# Mutating a nanobody against HisH

The nanobody covered a surface of HisH, a subunit of imidazole glycerol phosphate synthase, where a helix bearing both hydrophobic side chains and lysines lay beside strands and largely polar loops.

Target sequence: MVKALIVDYAAGNLFSIIKAFKYIGIDPIVSNNPKDWEKADLLVFPGQGNFSQAMLNLRNEEKDAIFRELLRKKPFLGICLGMQILFEESEEAPGVPGFGLFKGKVKKIPVNKIPHLGWNEVDLKRESTFFKNIPNRSFFYFVHSYYVDTKEDIIYGFTEYGIAFPSFIVKDNIIGVQFHPEKSSDKGVKFLSNVLEEIQKC

Starting nanobody: QLQLVESGGGLVQAGGSLRLSCTASGSTKDMGWFRQGPGKEREFVAYIDDSGSITYYADSVKGRFTISRDNAKNTLYLQMNSLKSEDTAVYYCAALTWEDDLVYVWGKGTRVTVSS

Modelled complex:
Amino acid sequence: MVKALIVDYAAGNLFSIIKAFKYIGIDPIVSNNPKDWEKADLLVFPGQGNFSQAMLNLRNEEKDAIFRELLRKKPFLGICLGMQILFEESEEAPGVPGFGLFKGKVKKIPVNKIPHLGWNEVDLKRESTFFKNIPNRSFFYFVHSYYVDTKEDIIYGFTEYGIAFPSFIVKDNIIGVQFHPEKSSDKGVKFLSNVLEEIQKC
Amino acid sequence: QLQLVESGGGLVQAGGSLRLSCTASGSTKDMGWFRQGPGKEREFVAYIDDSGSITYYADSVKGRFTISRDNAKNTLYLQMNSLKSEDTAVYYCAALTWEDDLVYVWGKGTRVTVSS
Repeated sequence: MVKALIVDYAAGNLFSIIKAFKYIGIDPIVSNNPKDWEKADLLVFPGQGNFSQAMLNLRNEEKDAIFRELLRKKPFLGICLGMQILFEESEEAPGVPGFGLFKGKVKKIPVNKIPHLGWNEVDLKRESTFFKNIPNRSFFYFVHSYYVDTKEDIIYGFTEYGIAFPSFIVKDNIIGVQFHPEKSSDKGVKFLSNVLEEIQKC
Repeated sequence: QLQLVESGGGLVQAGGSLRLSCTASGSTKDMGWFRQGPGKEREFVAYIDDSGSITYYADSVKGRFTISRDNAKNTLYLQMNSLKSEDTAVYYCAALTWEDDLVYVWGKGTRVTVSS
């Protein structure tokens, strides 16, 4: 049985991701204790709250060291904000560094109508088992005002909203999505199921 | 604006029971309980979906706490049995709304003190 752990960092929206895992038939673990994180087969960082508060909650001395080690070796799914904190910094929180696992900066979407709110396509540029049986340009639910600007060779999918931004990234054990699979109906559930299936193969 | 009002907190001896209530000013989607102990971060306690059919509990409270809801009364409950000193906290009700199901609406909290 895959031990999926949802990181409880006090401000994230846990309800939707709990519901999605329960629907798939998985009882997730919800914990803010770093010692529990080490025991998980998959770490899930749910997207809600702001960049500075998330980094404050994760970057205290004990949590910072453990989280950085886990990012190097544990399967990790970063959703929305959870994808963004992997990068060096964000315009949402000037002067607050991210984890800097990937080079790049989180920037405000350069359009008048923000947040980007609603259903939009994910245009896959590379094949991925995480999208097995999910047609290209399927619709997923988005709610965000900031996007990742990176030149790292990790981008598997893009979404168009004023600009084309990375909406799906993969590097080694790290999966990041700008959309909310937990709010994306059958396609979102299928994406989460595919992630769990890949973890079971390890 | 949706408002959430918790009640039922108080002082109880270890091994005792309390029932918390949270009354919403209107209809809600998924709801849950969080708690914040002295000097600690707020942490998840229990979740219930909009229909009441799906529940989930933090490991620290499984088997001792039961979440339920009465949608006709817009009220969420937390039955807390076999209370431990570690359960001492301010307990917060949280809800998602049909208008914005991404951001919690929070109650003011109710204090639970478990004495040994």

The target's helix presented L14, F15, I18, K19 and K22, its strands V30 and V143, and its loops N13 and K183. Numbering is sequential along each chain and follows no antibody scheme. All structures and effects on binding were computed from a model of the interface, not measured. Each mutant was made from, and compared with, the best design so far, called the incumbent.

## L to Y at position 102

With L changed to Y at position 102, binding was predicted to be better. The leucine had rested against the target's V143 and K183, with a backbone hydrogen bond to its N13. Tyrosine kept only the V143 contact but also reached the target's Q48. A side chain with a polar group may have suited these partly polar surroundings. This mutant became the incumbent.

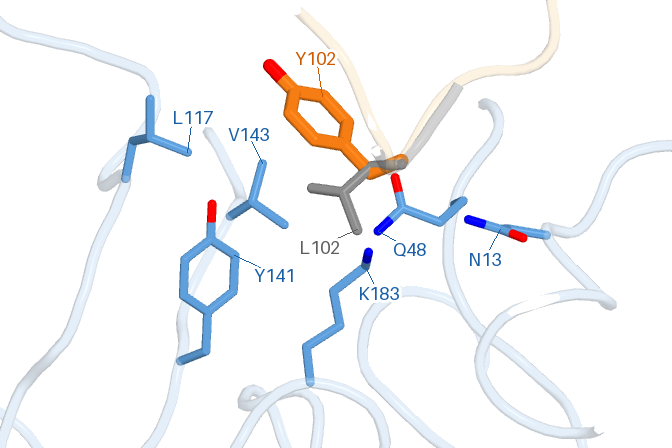
L to Y at position 102, with the old side chain gray, the new one orange and target residues, including Q48, V143 and K183, blue. In every panel, a dashed line is a polar contact in that particular model; only those that persist from model to model count as bonds in the text.

## Y to F at position 56

Once Y was changed to F at position 56, the nanobody was expected to bind more tightly. Removing the hydroxyl cost the hydrogen bonds to the backbone of target residues P28 and V30, and a contact with D27, but the ring stayed against I18, P28 and V30. Elsewhere, the binder's Y102 gained a backbone hydrogen bond to the target's Q48. The hydrophobic patch perhaps favored a wholly nonpolar ring. The mutation was carried forward.

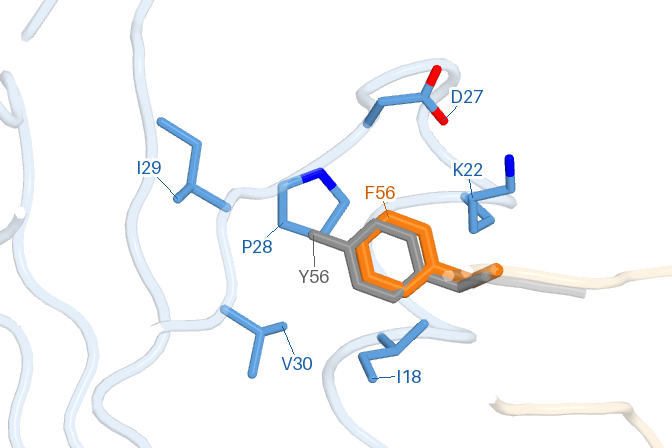
Y to F at position 56, beside target residues I18, D27, P28 and V30.

## Y to N at position 102

Tighter binding was computed for Y to N at position 102. Asparagine gave up the tyrosine's backbone hydrogen bond to the target's Q48, yet lay against both Q48 and V143 and formed a hydrogen bond to the target's K183. The binder's D101 also gained a backbone hydrogen bond to the target's N13. The small amide apparently matched these polar partners better than leucine or tyrosine had. The incumbent now carried F56 and N102.

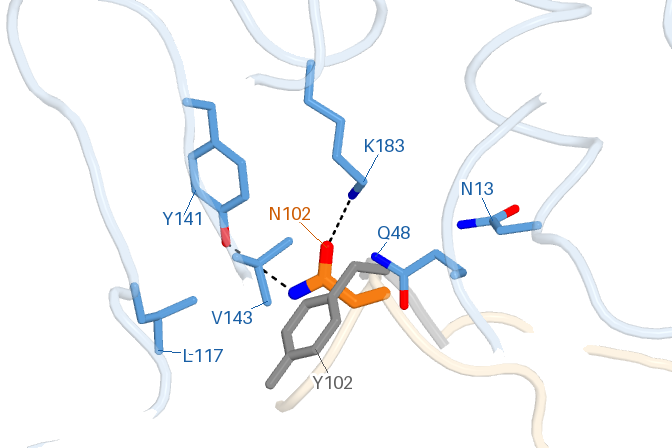
Y to N at position 102, among target residues N13, Q48, V143 and K183.

## F to D at position 56

The predicted verdict on F to D at position 56 was greatly reduced binding. Phenylalanine had covered the target's I18, P28 and V30, whereas the mutant could not be placed reliably on the target. A short, charged side chain is costly to remove from water and was probably a poor substitute on this nonpolar patch. F56 was retained.

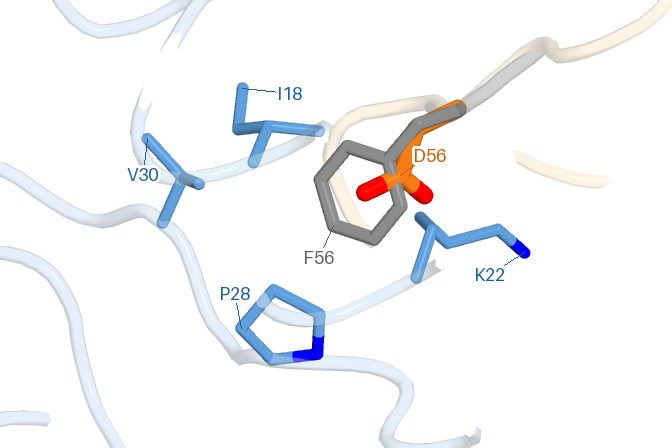
F to D at position 56, laid onto the earlier design's pose near target residues I18, P28 and V30.

## L to S at position 96

Once L to S at position 96 was introduced, the modelled interaction weakened. Leucine had pressed against the target's F15, which serine only grazed. The binder's Y104 exchanged a hydrogen bond to the target backbone at G12 for one at F15, and its D101 lost the backbone bond to the target's N13. Reduced hydrophobic cover of F15 was a plausible cause, and the incumbent stood.

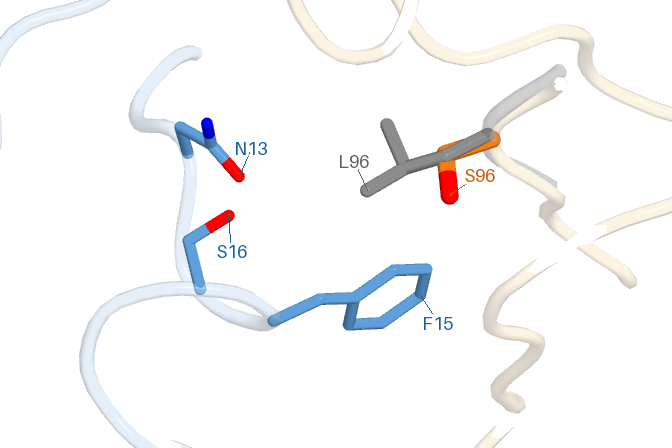
L to S at position 96, near target residues N13, F15 and S16.

## A to D at position 94

A to D at position 94 was predicted to be highly unfavorable for binding. The alanine's methyl group had sat against the target's F15, and no dependable complex emerged with aspartate. The mutation presumably forced both bulk and charge into a close, nonpolar contact. Alanine stayed.

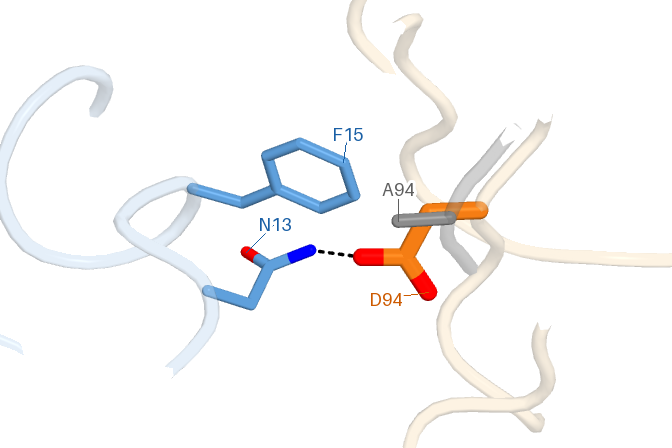
A to D at position 94, with target residues N13 and F15.

## M to H at position 31

With M changed to H at position 31, binding was expected to be comparable. Both side chains made only glancing contact with the target's F15, which may explain the tolerance. The binder gained a backbone hydrogen bond from N102 to the target's Q48 and lost that from D101 to the target's N13. The mutation was not carried forward.

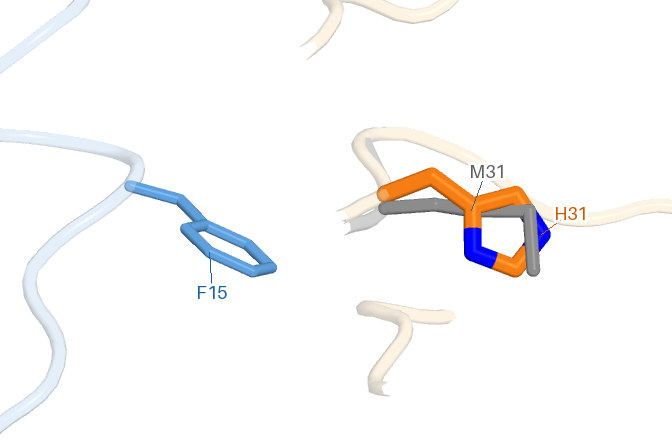
M to H at position 31, with target residue F15.

## D to L at position 101

Once D was changed to L at position 101, the nanobody was predicted to bind far more loosely. Leucine kept the backbone hydrogen bond to the target's N13 but lost the aspartate's salt bridge and backbone bond to its K183. In addition, the binder's K29 came near the like-charged K19 of the target, and its Y104 lost the bond to the target's G12. The missing charge pair probably accounted for part of the decline. The incumbent was kept.

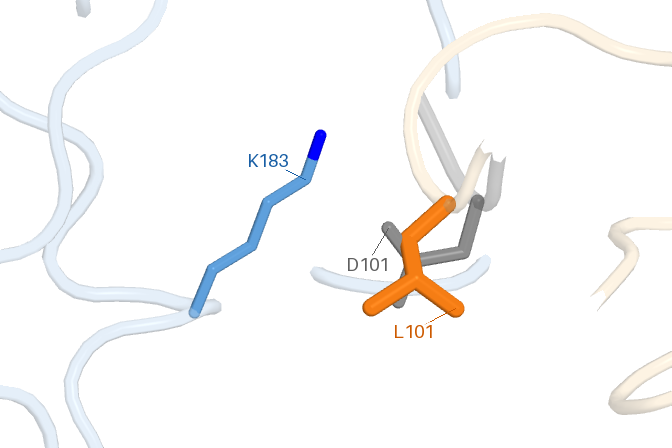
D to L at position 101, beside target residue K183.

## Y to V at position 47

Weaker binding was computed for Y to V at position 47. Like tyrosine, valine touched the target's F15 and I18, and the binder even added contacts from D30 and F56 to the target's K19 and K22, respectively. The contacts alone did not explain the result, although a small branched side chain would be expected to cover less of the helix than a ring. Y47 remained.

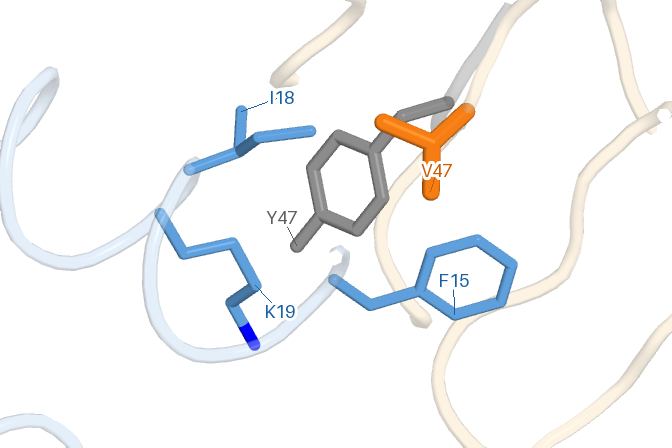
Y to V at position 47, near target residues F15, I18 and K19.

## Y to H at position 104

For Y to H at position 104, the computed verdict was sharply reduced binding. Tyrosine had hydrogen-bonded to the target backbone at G12 and L14 while lying against N13 and F15. Histidine held no consistent contact, and the nanobody shifted. Despite new contacts elsewhere, binder residues D30 and F34 parted from the target's F15 and L14, respectively, and the binder's E41 lost its salt bridge to the target's K63. The longer tyrosine thus seemed to fix the binder's orientation, and it was retained.

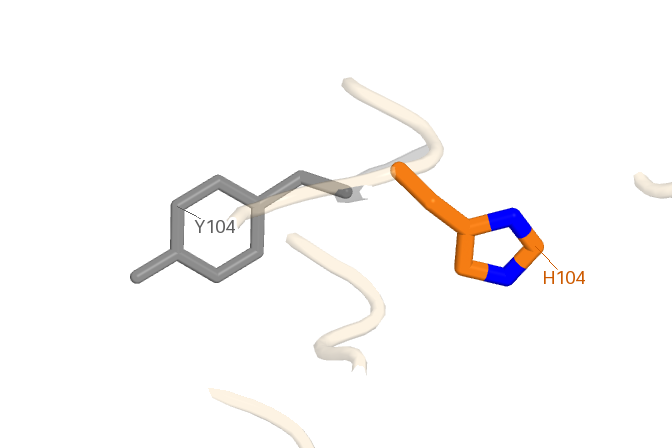
Y to H at position 104, with the old binder laid onto the new pose and no target residue close enough to draw.

## L to K at position 96

Introducing L to K at position 96 weakened the predicted interaction severely. Lysine traded the leucine's contact with the target's F15 for a hydrogen bond to the target backbone at G12, and brought a positive charge close to the target's K183. The binder's D101 lost its salt bridge to that lysine, and its D30 lost contact with F15. Repulsion on top of lost packing could explain why lysine fared worse than serine. The mutant was set aside.

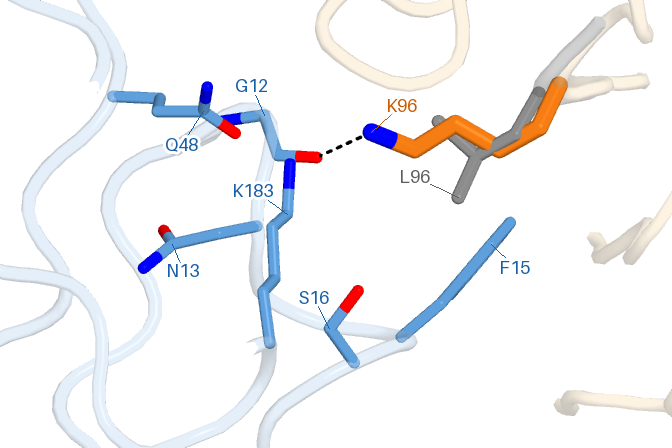
L to K at position 96, among target residues G12, F15 and K183.

## D to W at position 30

The computed effect of D to W at position 30 was strongly unfavorable for binding. Aspartate had touched the target's F15 and formed a salt bridge with its K19. The mutant had no trustworthy bound arrangement to inspect, but tryptophan could not supply the charge and may have been too bulky. The incumbent was unchanged.

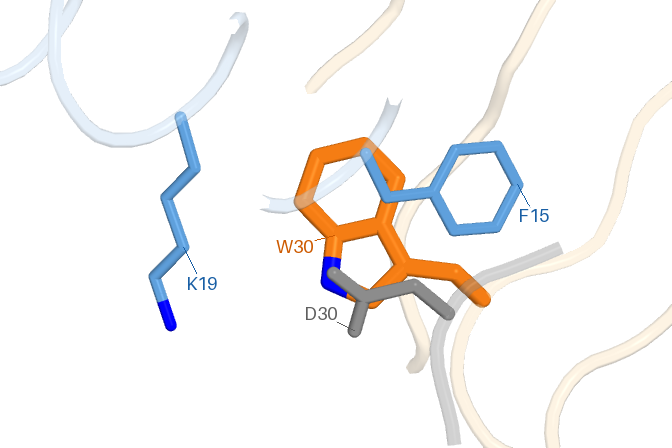
D to W at position 30, with target residues F15 and K19.

## Y to L at position 47

With Y changed to L at position 47, binding was predicted to be poorer. Leucine preserved the contacts with the target's F15 and I18, while binder residues D30, F56 and L96 gained contacts with the target's K19, K22 and N13, respectively. Again the contacts offered no clear cause. Together, valine and leucine suggested that hydrophobicity alone could not replace the broad tyrosine ring, which was kept.

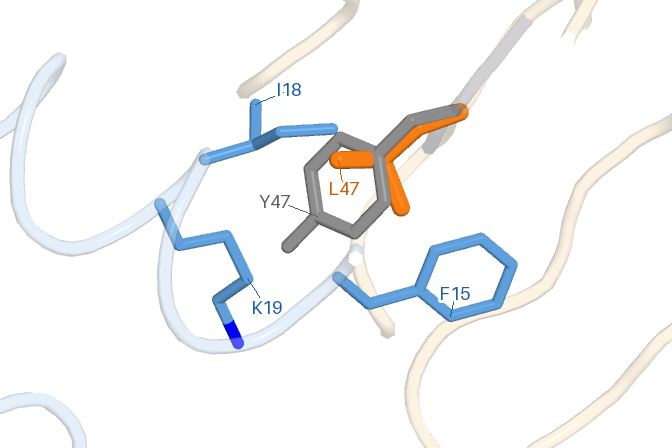
Y to L at position 47, beside target residues F15, I18 and K19.

## D to N at position 101

Once D was changed to N at position 101, the modelled nanobody bound more loosely. The salt bridge to the target's K183 and the backbone bonds to its N13 and K183 gave way to faint contact with those residues and S16. Because asparagine resembles aspartate in size but is neutral, this mutant pointed to the charge more directly than leucine had. D101 stayed.

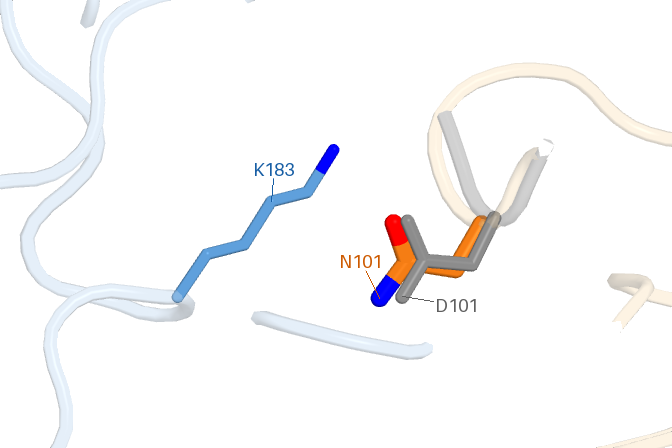
D to N at position 101, near target residue K183.

## L to T at position 96

The computation gave weaker binding for L to T at position 96. Threonine merely brushed the target's N13 and F15, where leucine had made firm contact with F15. As with serine, a short polar side chain probably left the target's ring less well covered. The incumbent held.

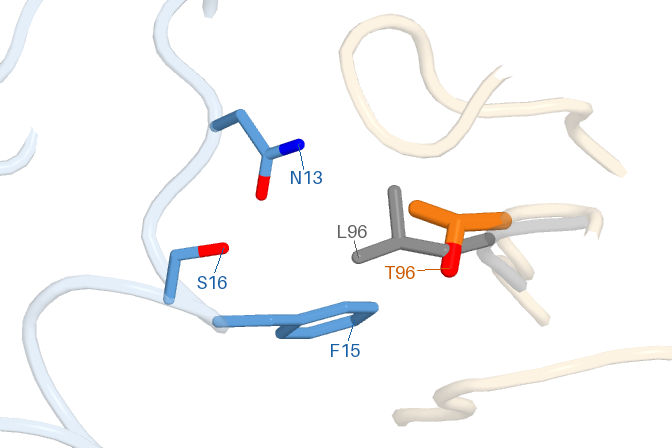
L to T at position 96, with target residues N13, F15 and S16.

## G to K at position 32

The predicted verdict on G to K at position 32 was greatly reduced binding. Glycine had scarcely met the target's F15, yet the lysine mutant yielded no reliable placement. Glycine may have mattered for the room it left, which a long, charged side chain would have filled. The mutation was not adopted.

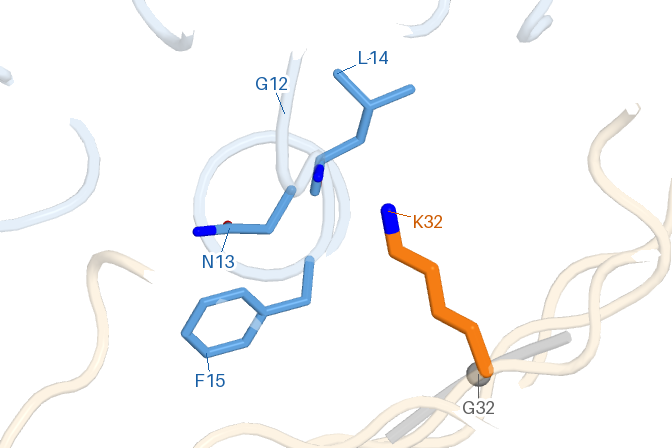
G to K at position 32, near target residues G12, N13, L14 and F15.

## Y to F at position 56 with L to N at position 102

The best design overall carried these two mutations, the latter reached by way of tyrosine. Its predicted binding was far better than that of the starting nanobody, and its interface was modelled with confidence.

Final nanobody: QLQLVESGGGLVQAGGSLRLSCTASGSTKDMGWFRQGPGKEREFVAYIDDSGSITFYADSVKGRFTISRDNAKNTLYLQMNSLKSEDTAVYYCAALTWEDDNVYVWGKGTRVTVSS

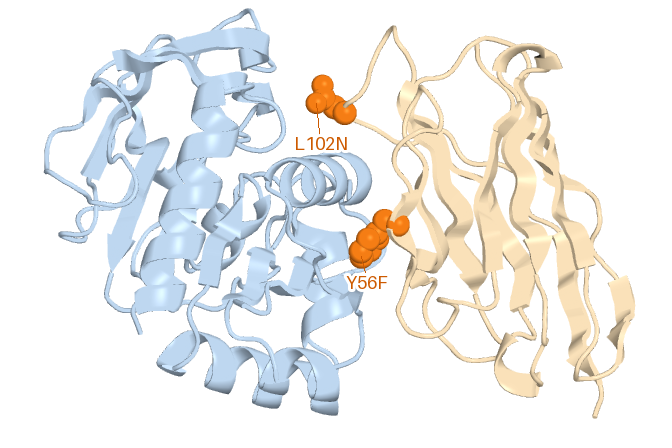
The final complex, with the target pale blue, the binder pale orange and the changed side chains, F56 and N102, as orange spheres.

The predictions favored a binder that enclosed the target's F15 and its hydrophobic neighbors, using tyrosine at 47, leucine at 96 and small residues at 32 and 94, alongside the binder's untested F34 and F44. Phenylalanine at 56 suited the target's I18, P28 and V30, while tyrosine at 104 reached the target backbone. Around this core, they favored aspartates at 30 and 101, facing the target's K19 and K183, and a small polar amide at 102. Position 31 tolerated histidine. They disfavored lysine at 32 or 96, aspartate at 56 or 94, smaller side chains at 47, 96 or 104, and neutral replacements for the aspartates that paired with the target's lysines.